The starting design was a minibinder of 78 residues, and its target was CutA, a divalent-cation tolerance protein from Gammaproteobacteria.

Target: MQDQYALLVLTTCPDKDTAVSIADVLVQEGLAACVQISAPVQSVYRWQGKVCIETEVQLFIKCHTSGYDALQQRLLSLHPYELPEIIALKLDRGLPGYLDWIKETTHP

Starting design: GRYDNLTDAEVLRLLREAARLSRSSYEEIREIFGRKHGAITRLFAKLNAGTISDSEALIIYRVHRRRIREVFEEFGIQ

Predicted starting complex, target first:
Amino acid sequence: MQDQYALLVLTTCPDKDTAVSIADVLVQEGLAACVQISAPVQSVYRWQGKVCIETEVQLFIKCHTSGYDALQQRLLSLHPYELPEIIALKLDRGLPGYLDWIKETTHP
Amino acid sequence: GRYDNLTDAEVLRLLREAARLSRSSYEEIREIFGRKHGAITRLFAKLNAGTISDSEALIIYRVHRRRIREVFEEFGIQ
Repeated sequence: MQDQYALLVLTTCPDKDTAVSIADVLVQEGLAACVQISAPVQSVYRWQGKVCIETEVQLFIKCHTSGYDALQQRLLSLHPYELPEIIALKLDRGLPGYLDWIKETTHP
Repeated sequence: GRYDNLTDAEVLRLLREAARLSRSSYEEIREIFGRKHGAITRLFAKLNAGTISDSEALIIYRVHRRRIREVFEEFGIQ
């Protein structure tokens, strides 16, 4: 039997306008309770044998396990990258009322 | 601009035309957008396969409006 809990989903976008547009869709469709968008960050990574440095913005997406598959599919459909970073972390603890709010607000 | 104030029906027509042309111009799209072509390439593939609703296509257009309009211009779509 799989537990139900809140998730923090991480993805990056090439610019703020794209990030805001994606965040708006996810929240309006009930797939995410909240999305926070960072100031620009540098991403350093290896691609095809070379070290690359890109400027991106980070999205911090709060959602619930009950809607994660729908969230991932929607995010992939909207994401500008061919292979986007989409990873999820379990929220081990939090203010109970806030965790309840995430569950109640996430309705895929 | 040429693509300002388009109705949803006009956007869908242009999207279908761009998708059709993209089948012979895939490398050009990759050259224009680099790794940022994913949403556009997936949209065009689904339009060509008939596996995407009009409402979903319009949402993707709205999210990537600037990039998709660049494709319209590059392909000379009217």

The structures were all computed, so every effect on binding here is a prediction rather than a measurement.

The binder sat against CutA in two patches. A loop and the start of its second helix, from R35 to R42, followed the target's H79–E82 loop and reached over to Y45. Its third helix spanned the target's helices, from R74 at one end to S21, T18 and the nearby loop residue D15 at the other. Each step was compared with the best design up to that point, the baseline.

## Step 1: I60→D

The binder's I60, in the third helix, only grazed the target's S77 and L78. With I60→D, predicted binding weakened relative to the baseline. The variant could not be placed reliably on the target. A carboxylate beside a leucine may have been costly to shield from water, even where contact had been light.

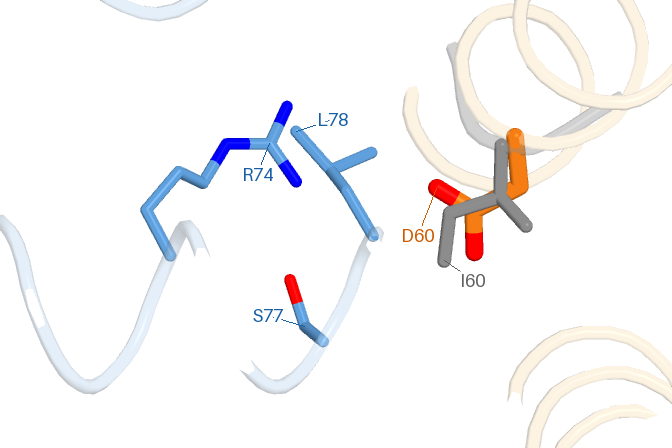
I60→D near the target's R74, S77 and L78, with the old side chain gray, the new one orange and target residues blue. Dashes in these pictures mark polar contacts in a single prediction; the text counts only contacts that most of the models share.

## Step 2: R67→Q

Further along that helix, R67 formed a salt bridge with the target's D15 and a hydrogen bond to T18. Modelled binding with R67→Q held. Glutamine made no lasting contact, which suggested that these bonds added little net benefit, as often happens with polar pairs that compete with water. The starting design remained the baseline.

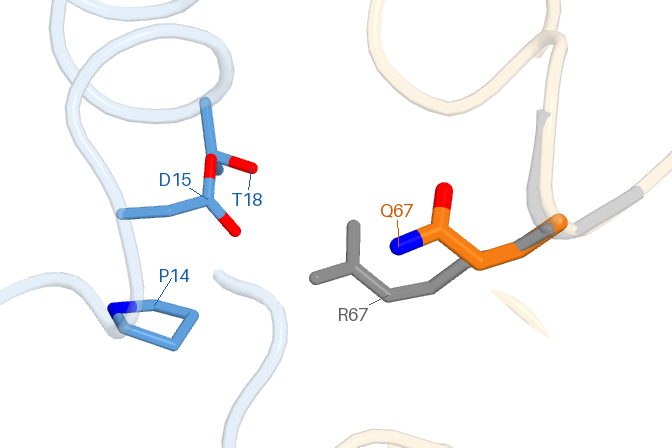
R67→Q beside the target's P14, D15 and T18.

## Step 3: R35→M and R62→F

The binder's loop residue R35 hydrogen-bonded to the target's Y45, paired with the target's E56 and lay against Y81. R62, in the third helix, had no regular partner. For R35→M with R62→F, the predicted consequence was much worse binding, and no dependable pose emerged. Methionine could not replace arginine's polar bonds, a plausible cause, although the phenylalanine may have contributed too.

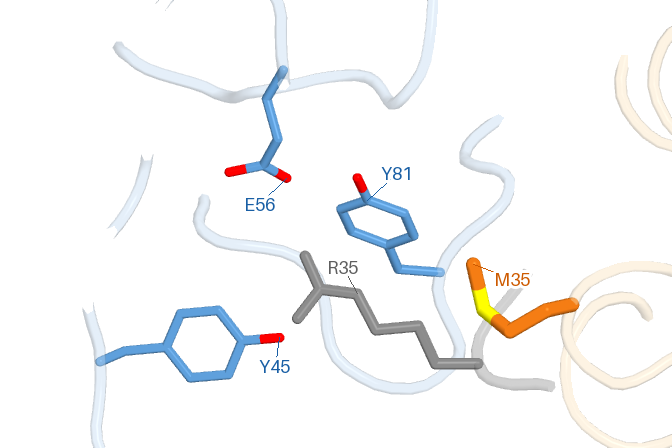
R35→M by the target's Y45, E56 and Y81, with the variant laid onto the earlier design's pose.

## Step 4: E56→K

The binder had its own E56, in the third helix, salt-bridged to the target's R74. Once E56→K was introduced, the binder was expected to hold the target more loosely. Its placement became uncertain. The likely reason was that an attractive pair had become two positive charges facing each other.

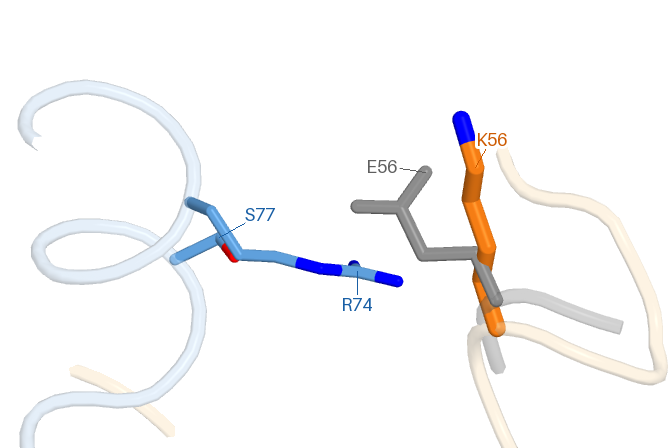
The binder's E56→K near the target's R74 and S77.

## Step 5: E56→K and R67→E

This step reversed two binder charges: E56, the partner of the target's R74, and R67, the partner of D15 and T18. The prediction for E56→K with R67→E was that binding went down. The pose was again unresolved. Both swaps could have brought like charges together, but E56→K had been a setback alone, so the part played by R67→E was unclear.

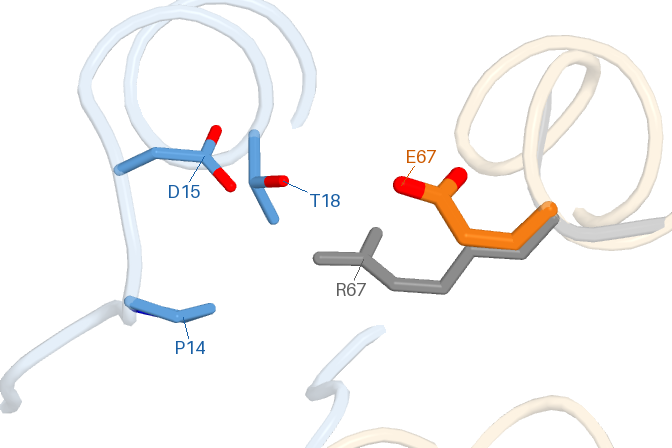
R67→E beside the target's P14, D15 and T18.

## Step 6: R35→F and A39→F

The binder's R35 reached the target's Y45, E56 and Y81, while A39, in the second helix, made a backbone hydrogen bond with H79. The variant with R35→F and A39→F was predicted to bind less tightly than the baseline. It had no trustworthy pose. Lost polar bonds at 35 or crowding at 39 could each have been responsible.

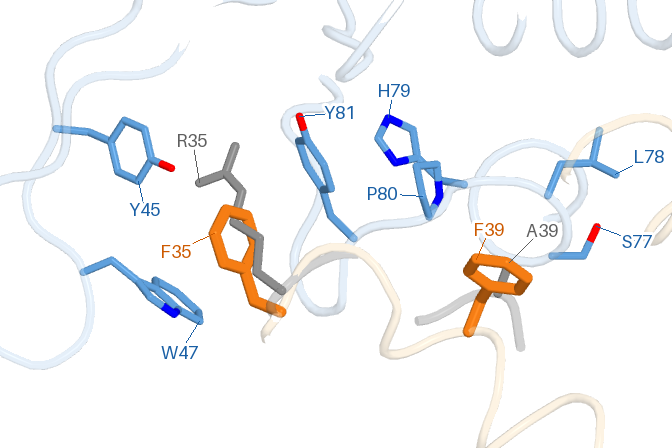
R35→F and A39→F among the target's Y45, W47 and S77 through Y81.

## Step 7: H37→A and E56→D

H37, early in the binder's second helix, rested against the target's E82 and hydrogen-bonded to it. The binder's E56 paired with R74. With H37→A and E56→D, predicted binding improved greatly, and this variant became the baseline.

A37 merely brushed P80 and E82, D56 kept the salt bridge to R74, and the binder's R67 lost its bond to T18. Those contacts did not explain the gain. Alanine may have eased the fit by the target's loop, or the shorter acid may have steadied the bridge, but neither swap was tested alone.

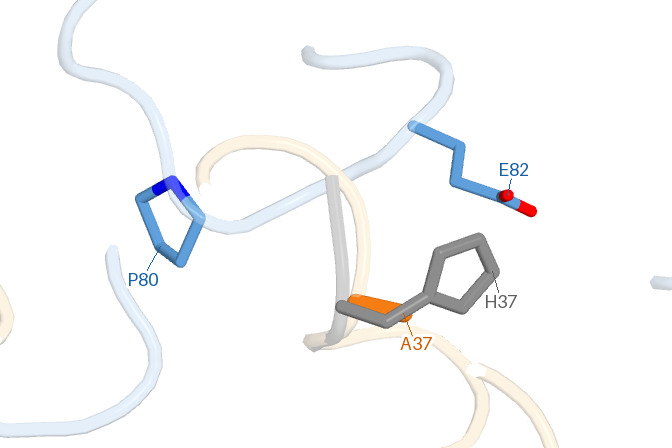
H37→A next to the target's P80 and E82.

## Step 8: R67→F

In the new baseline, the binder's R67 still bridged to the target's D15. Computed binding with R67→F worsened. Phenylalanine found no stable partner. Since glutamine had been tolerated on the earlier baseline, the missing bridge was probably not the whole story; a large, greasy ring may have suited this polar edge poorly.

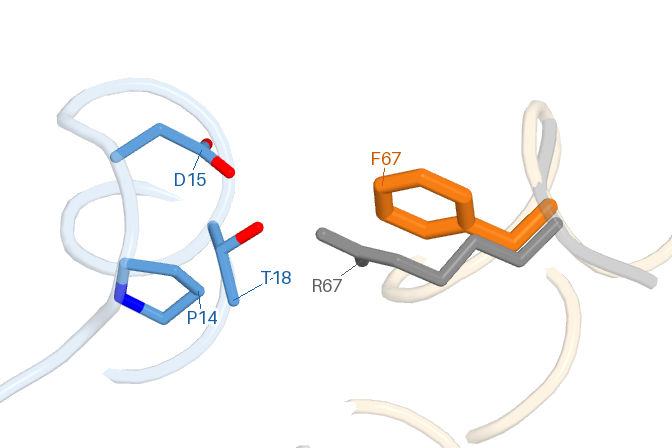
R67→F beside the target's P14, D15 and T18.

## Step 9: R35→N

The binder's R35 lay against the target's Y45 and Y81, hydrogen-bonded to Y45 and paired with the target's E56. The modelled consequence of R35→N was weaker binding. Asparagine only skimmed P80, Y81 and E82. The binder's A37 gained a backbone bond to P80 and A39 met L78, without making up the loss. Polarity alone seemed insufficient without arginine's reach and charge.

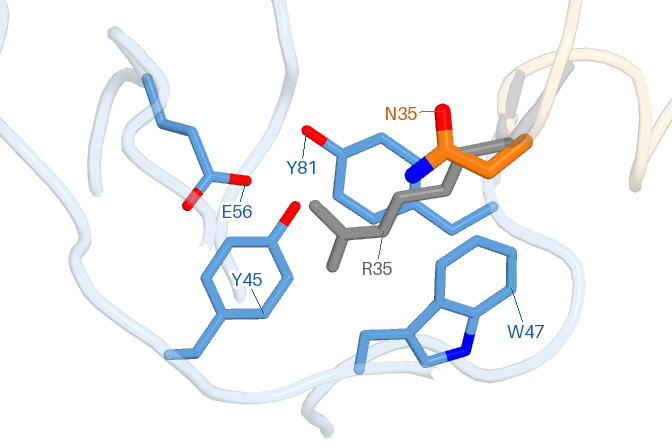
R35→N near the target's Y45, W47, E56 and Y81.

## Step 10: R30→A and R66→H

R30, in the binder's first helix, leaned on the target's E82 and formed a salt bridge with it. R66, in the third, just reached D17. Once R30→A and R66→H were made, the binder was predicted to hold the target far more loosely. Neither new residue kept a contact. Losing the E82 bridge looked the likelier cause, though the swaps were not separated.

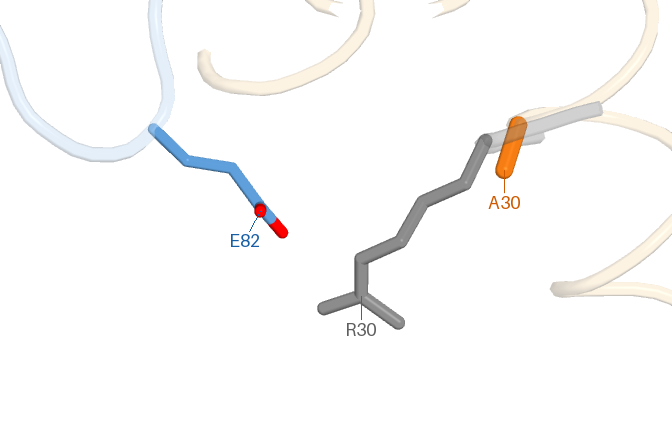
R30→A opposite the target's E82.

## Step 11: G38→E

The binder's G38, in the second helix, made a backbone hydrogen bond with the target's P80. For G38→E, predicted binding was sharply down.

Glutamate kept that bond and pressed against Y81 and E82, putting its charge close to that of E82. The binder's A39 and R42 lost their bonds to the H79 backbone, and R42 no longer rested against L76. The third helix gained contacts with I22, D15 and T18, but repulsion and added bulk at the loop probably outweighed them.

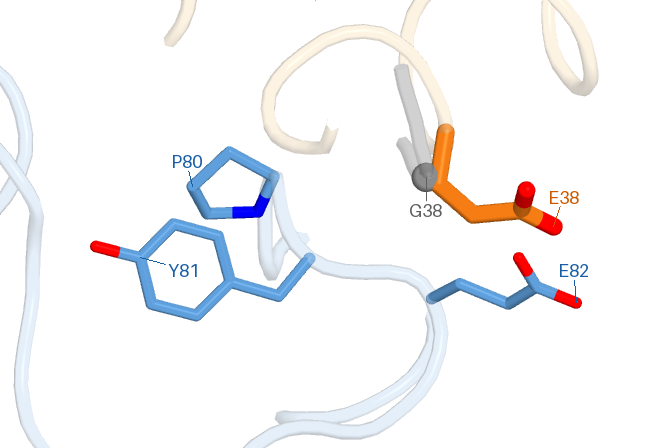
G38→E against the target's P80, Y81 and E82.

## Step 12: R30→N

Here the binder's R30, the salt-bridge partner of the target's E82, was changed alone. The R30→N variant was expected to bind far less tightly than the baseline. Asparagine made no persistent contact, and the binder's R67 regained its bond to T18 without rescuing the result. In line with step 10, this pointed to a need for a long, positive side chain facing E82.

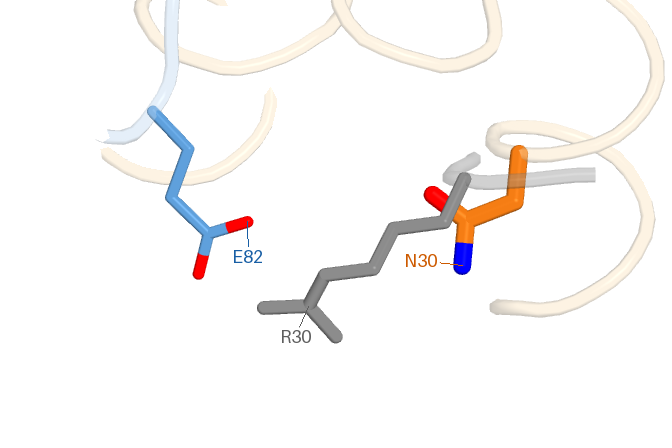
R30→N opposite the target's E82.

## Step 13: H64→N

H64, in the binder's third helix, hydrogen-bonded to the backbone of the target's L78 and touched P80. With H64→N, predicted binding improved, and the swap joined H37→A and E56→D in the baseline.

Asparagine kept the L78 bond and gave up the P80 contact. Nearby, the binder's V63 gained contact with I22, R66 bridged to D15, and R67 bonded to T18. The smaller side chain may have let the helix settle more snugly while preserving its hydrogen bond.

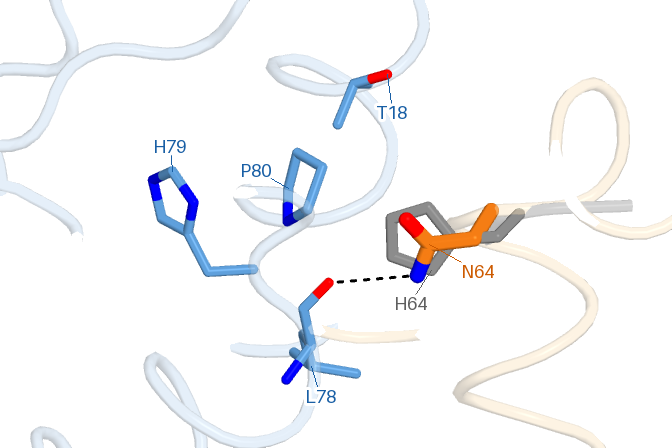
H64→N near the target's T18, L78, H79 and P80.

## Step 14: K36→S and A39→L

The binder's loop residue K36 lay against the target's P14 and Y81, and A39 bonded backbone to backbone with H79. Modelled binding with K36→S and A39→L worsened greatly.

Serine scarcely reached P80 and Y81. Leucine pressed on H79 and P80, and its backbone bond went to P80 instead. The binder's G38 lost its own bond to P80, and R42 lost its contact with L76. Extra bulk at 39 may have shifted the backbone pairing, although serine's share was unknown.

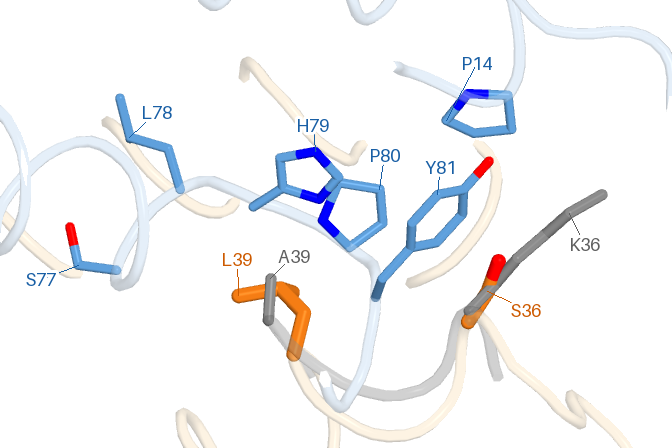
A39→L and K36→S by the target's P14 and S77 through Y81.

## Step 15: V63→L

The binder's V63 nestled among the target's S21, I22 and L78. The computed consequence of V63→L was far weaker binding. Leucine still touched S21 and L78, but not I22. Along the same binder helix, I59 lost contact with V25, N64 its bond to L78, and R66 its bridge to D15. The longer side chain seemed to have propped the helix away from a spot that fitted valine.

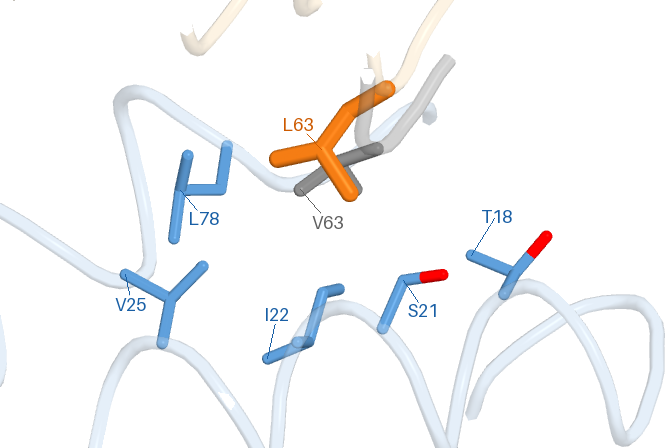
V63→L among the target's T18, S21, I22, V25 and L78.

## Step 16: R35→G

Besides its side-chain contacts with the target's Y45, E56 and Y81, the binder's R35 now had a backbone bond with E82. Once R35→G was introduced, the binder was predicted to grip more loosely. Glycine kept only the backbone bond, while the binder's A37 added one to P80. As with asparagine, backbone bonds apparently could not replace what the arginine side chain supplied.

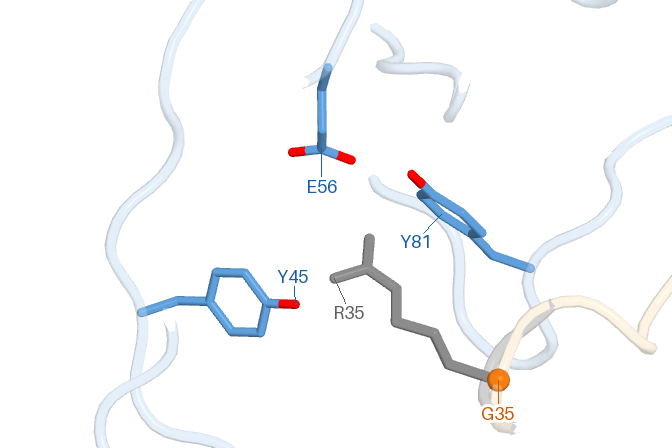
R35→G near the target's Y45, E56 and Y81.

## Step 17: K36→A and R69→I

The binder's K36 rested against the target's P14 and Y81, whereas R69, in the third helix, had no consistent contact. For K36→A with R69→I, predicted binding was about flat, so the baseline stood.

Alanine still touched Y81, isoleucine stayed clear of the target, and the binder's A39 gained a backbone bond with P80. Lysine therefore seemed dispensable at 36, which cast more suspicion on A39→L in step 14 without proving the case.

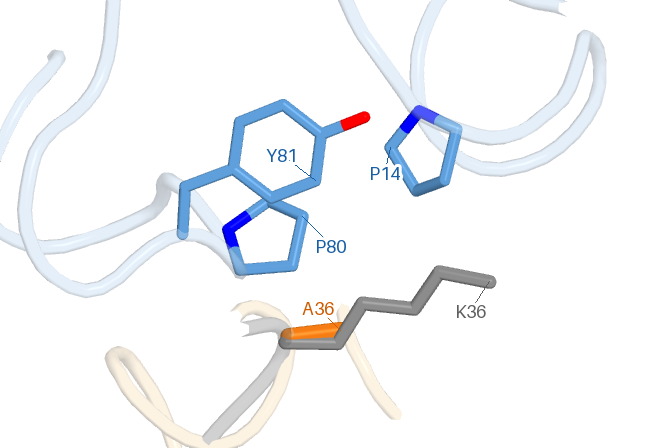
K36→A beside the target's P14, P80 and Y81.

## The resulting design

The best design came from step 13 and carried H37→A, E56→D and H64→N. Its modelled interface was well defined, and its predicted binding was far better than that of the start.

Final design: GRYDNLTDAEVLRLLREAARLSRSSYEEIREIFGRKAGAITRLFAKLNAGTISDSDALIIYRVNRRRIREVFEEFGIQ

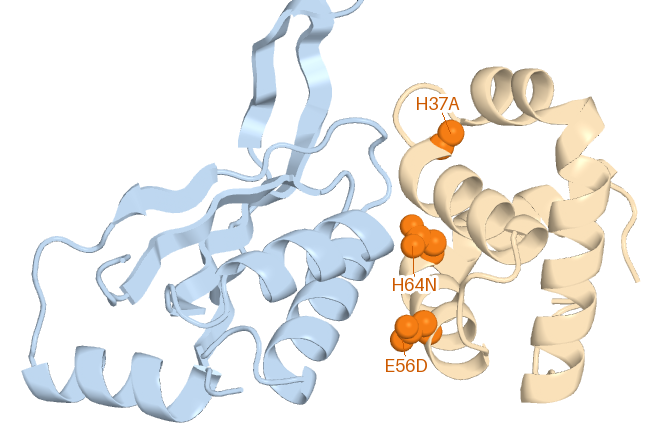
The whole final complex, with the target pale blue, the binder pale orange and the side chains that differ from the start as orange spheres.

## What CutA asked of a binder

Around the target's H79–E82 loop, the predictions favored long, positive side chains flanking small ones. They preferred arginine at binder position 30, facing E82, and at 35, reaching Y45, Y81 and the target's E56. Glycine at 38 and alanine at 39 suited the close backbone pairing with P80 and H79. R42 bonded to the backbone of L76, H79 and Y81, though it was never varied.

Along the third helix, they favored an acid at 56 facing R74, isoleucine over aspartate at 60, valine at 63, and asparagine at 64 for the L78 backbone. Aspartate at 56 and alanine at 37 were supported only as a pair. Positions 36 and 69 appeared more forgiving, and 67 accepted glutamine but not phenylalanine.

The predictions argued against removing the arginines at 30 and 35, placing like charges opposite R74 or E82, and adding bulk at 38, 63 and probably 39, where a larger side chain tended to cost its neighbors their contacts.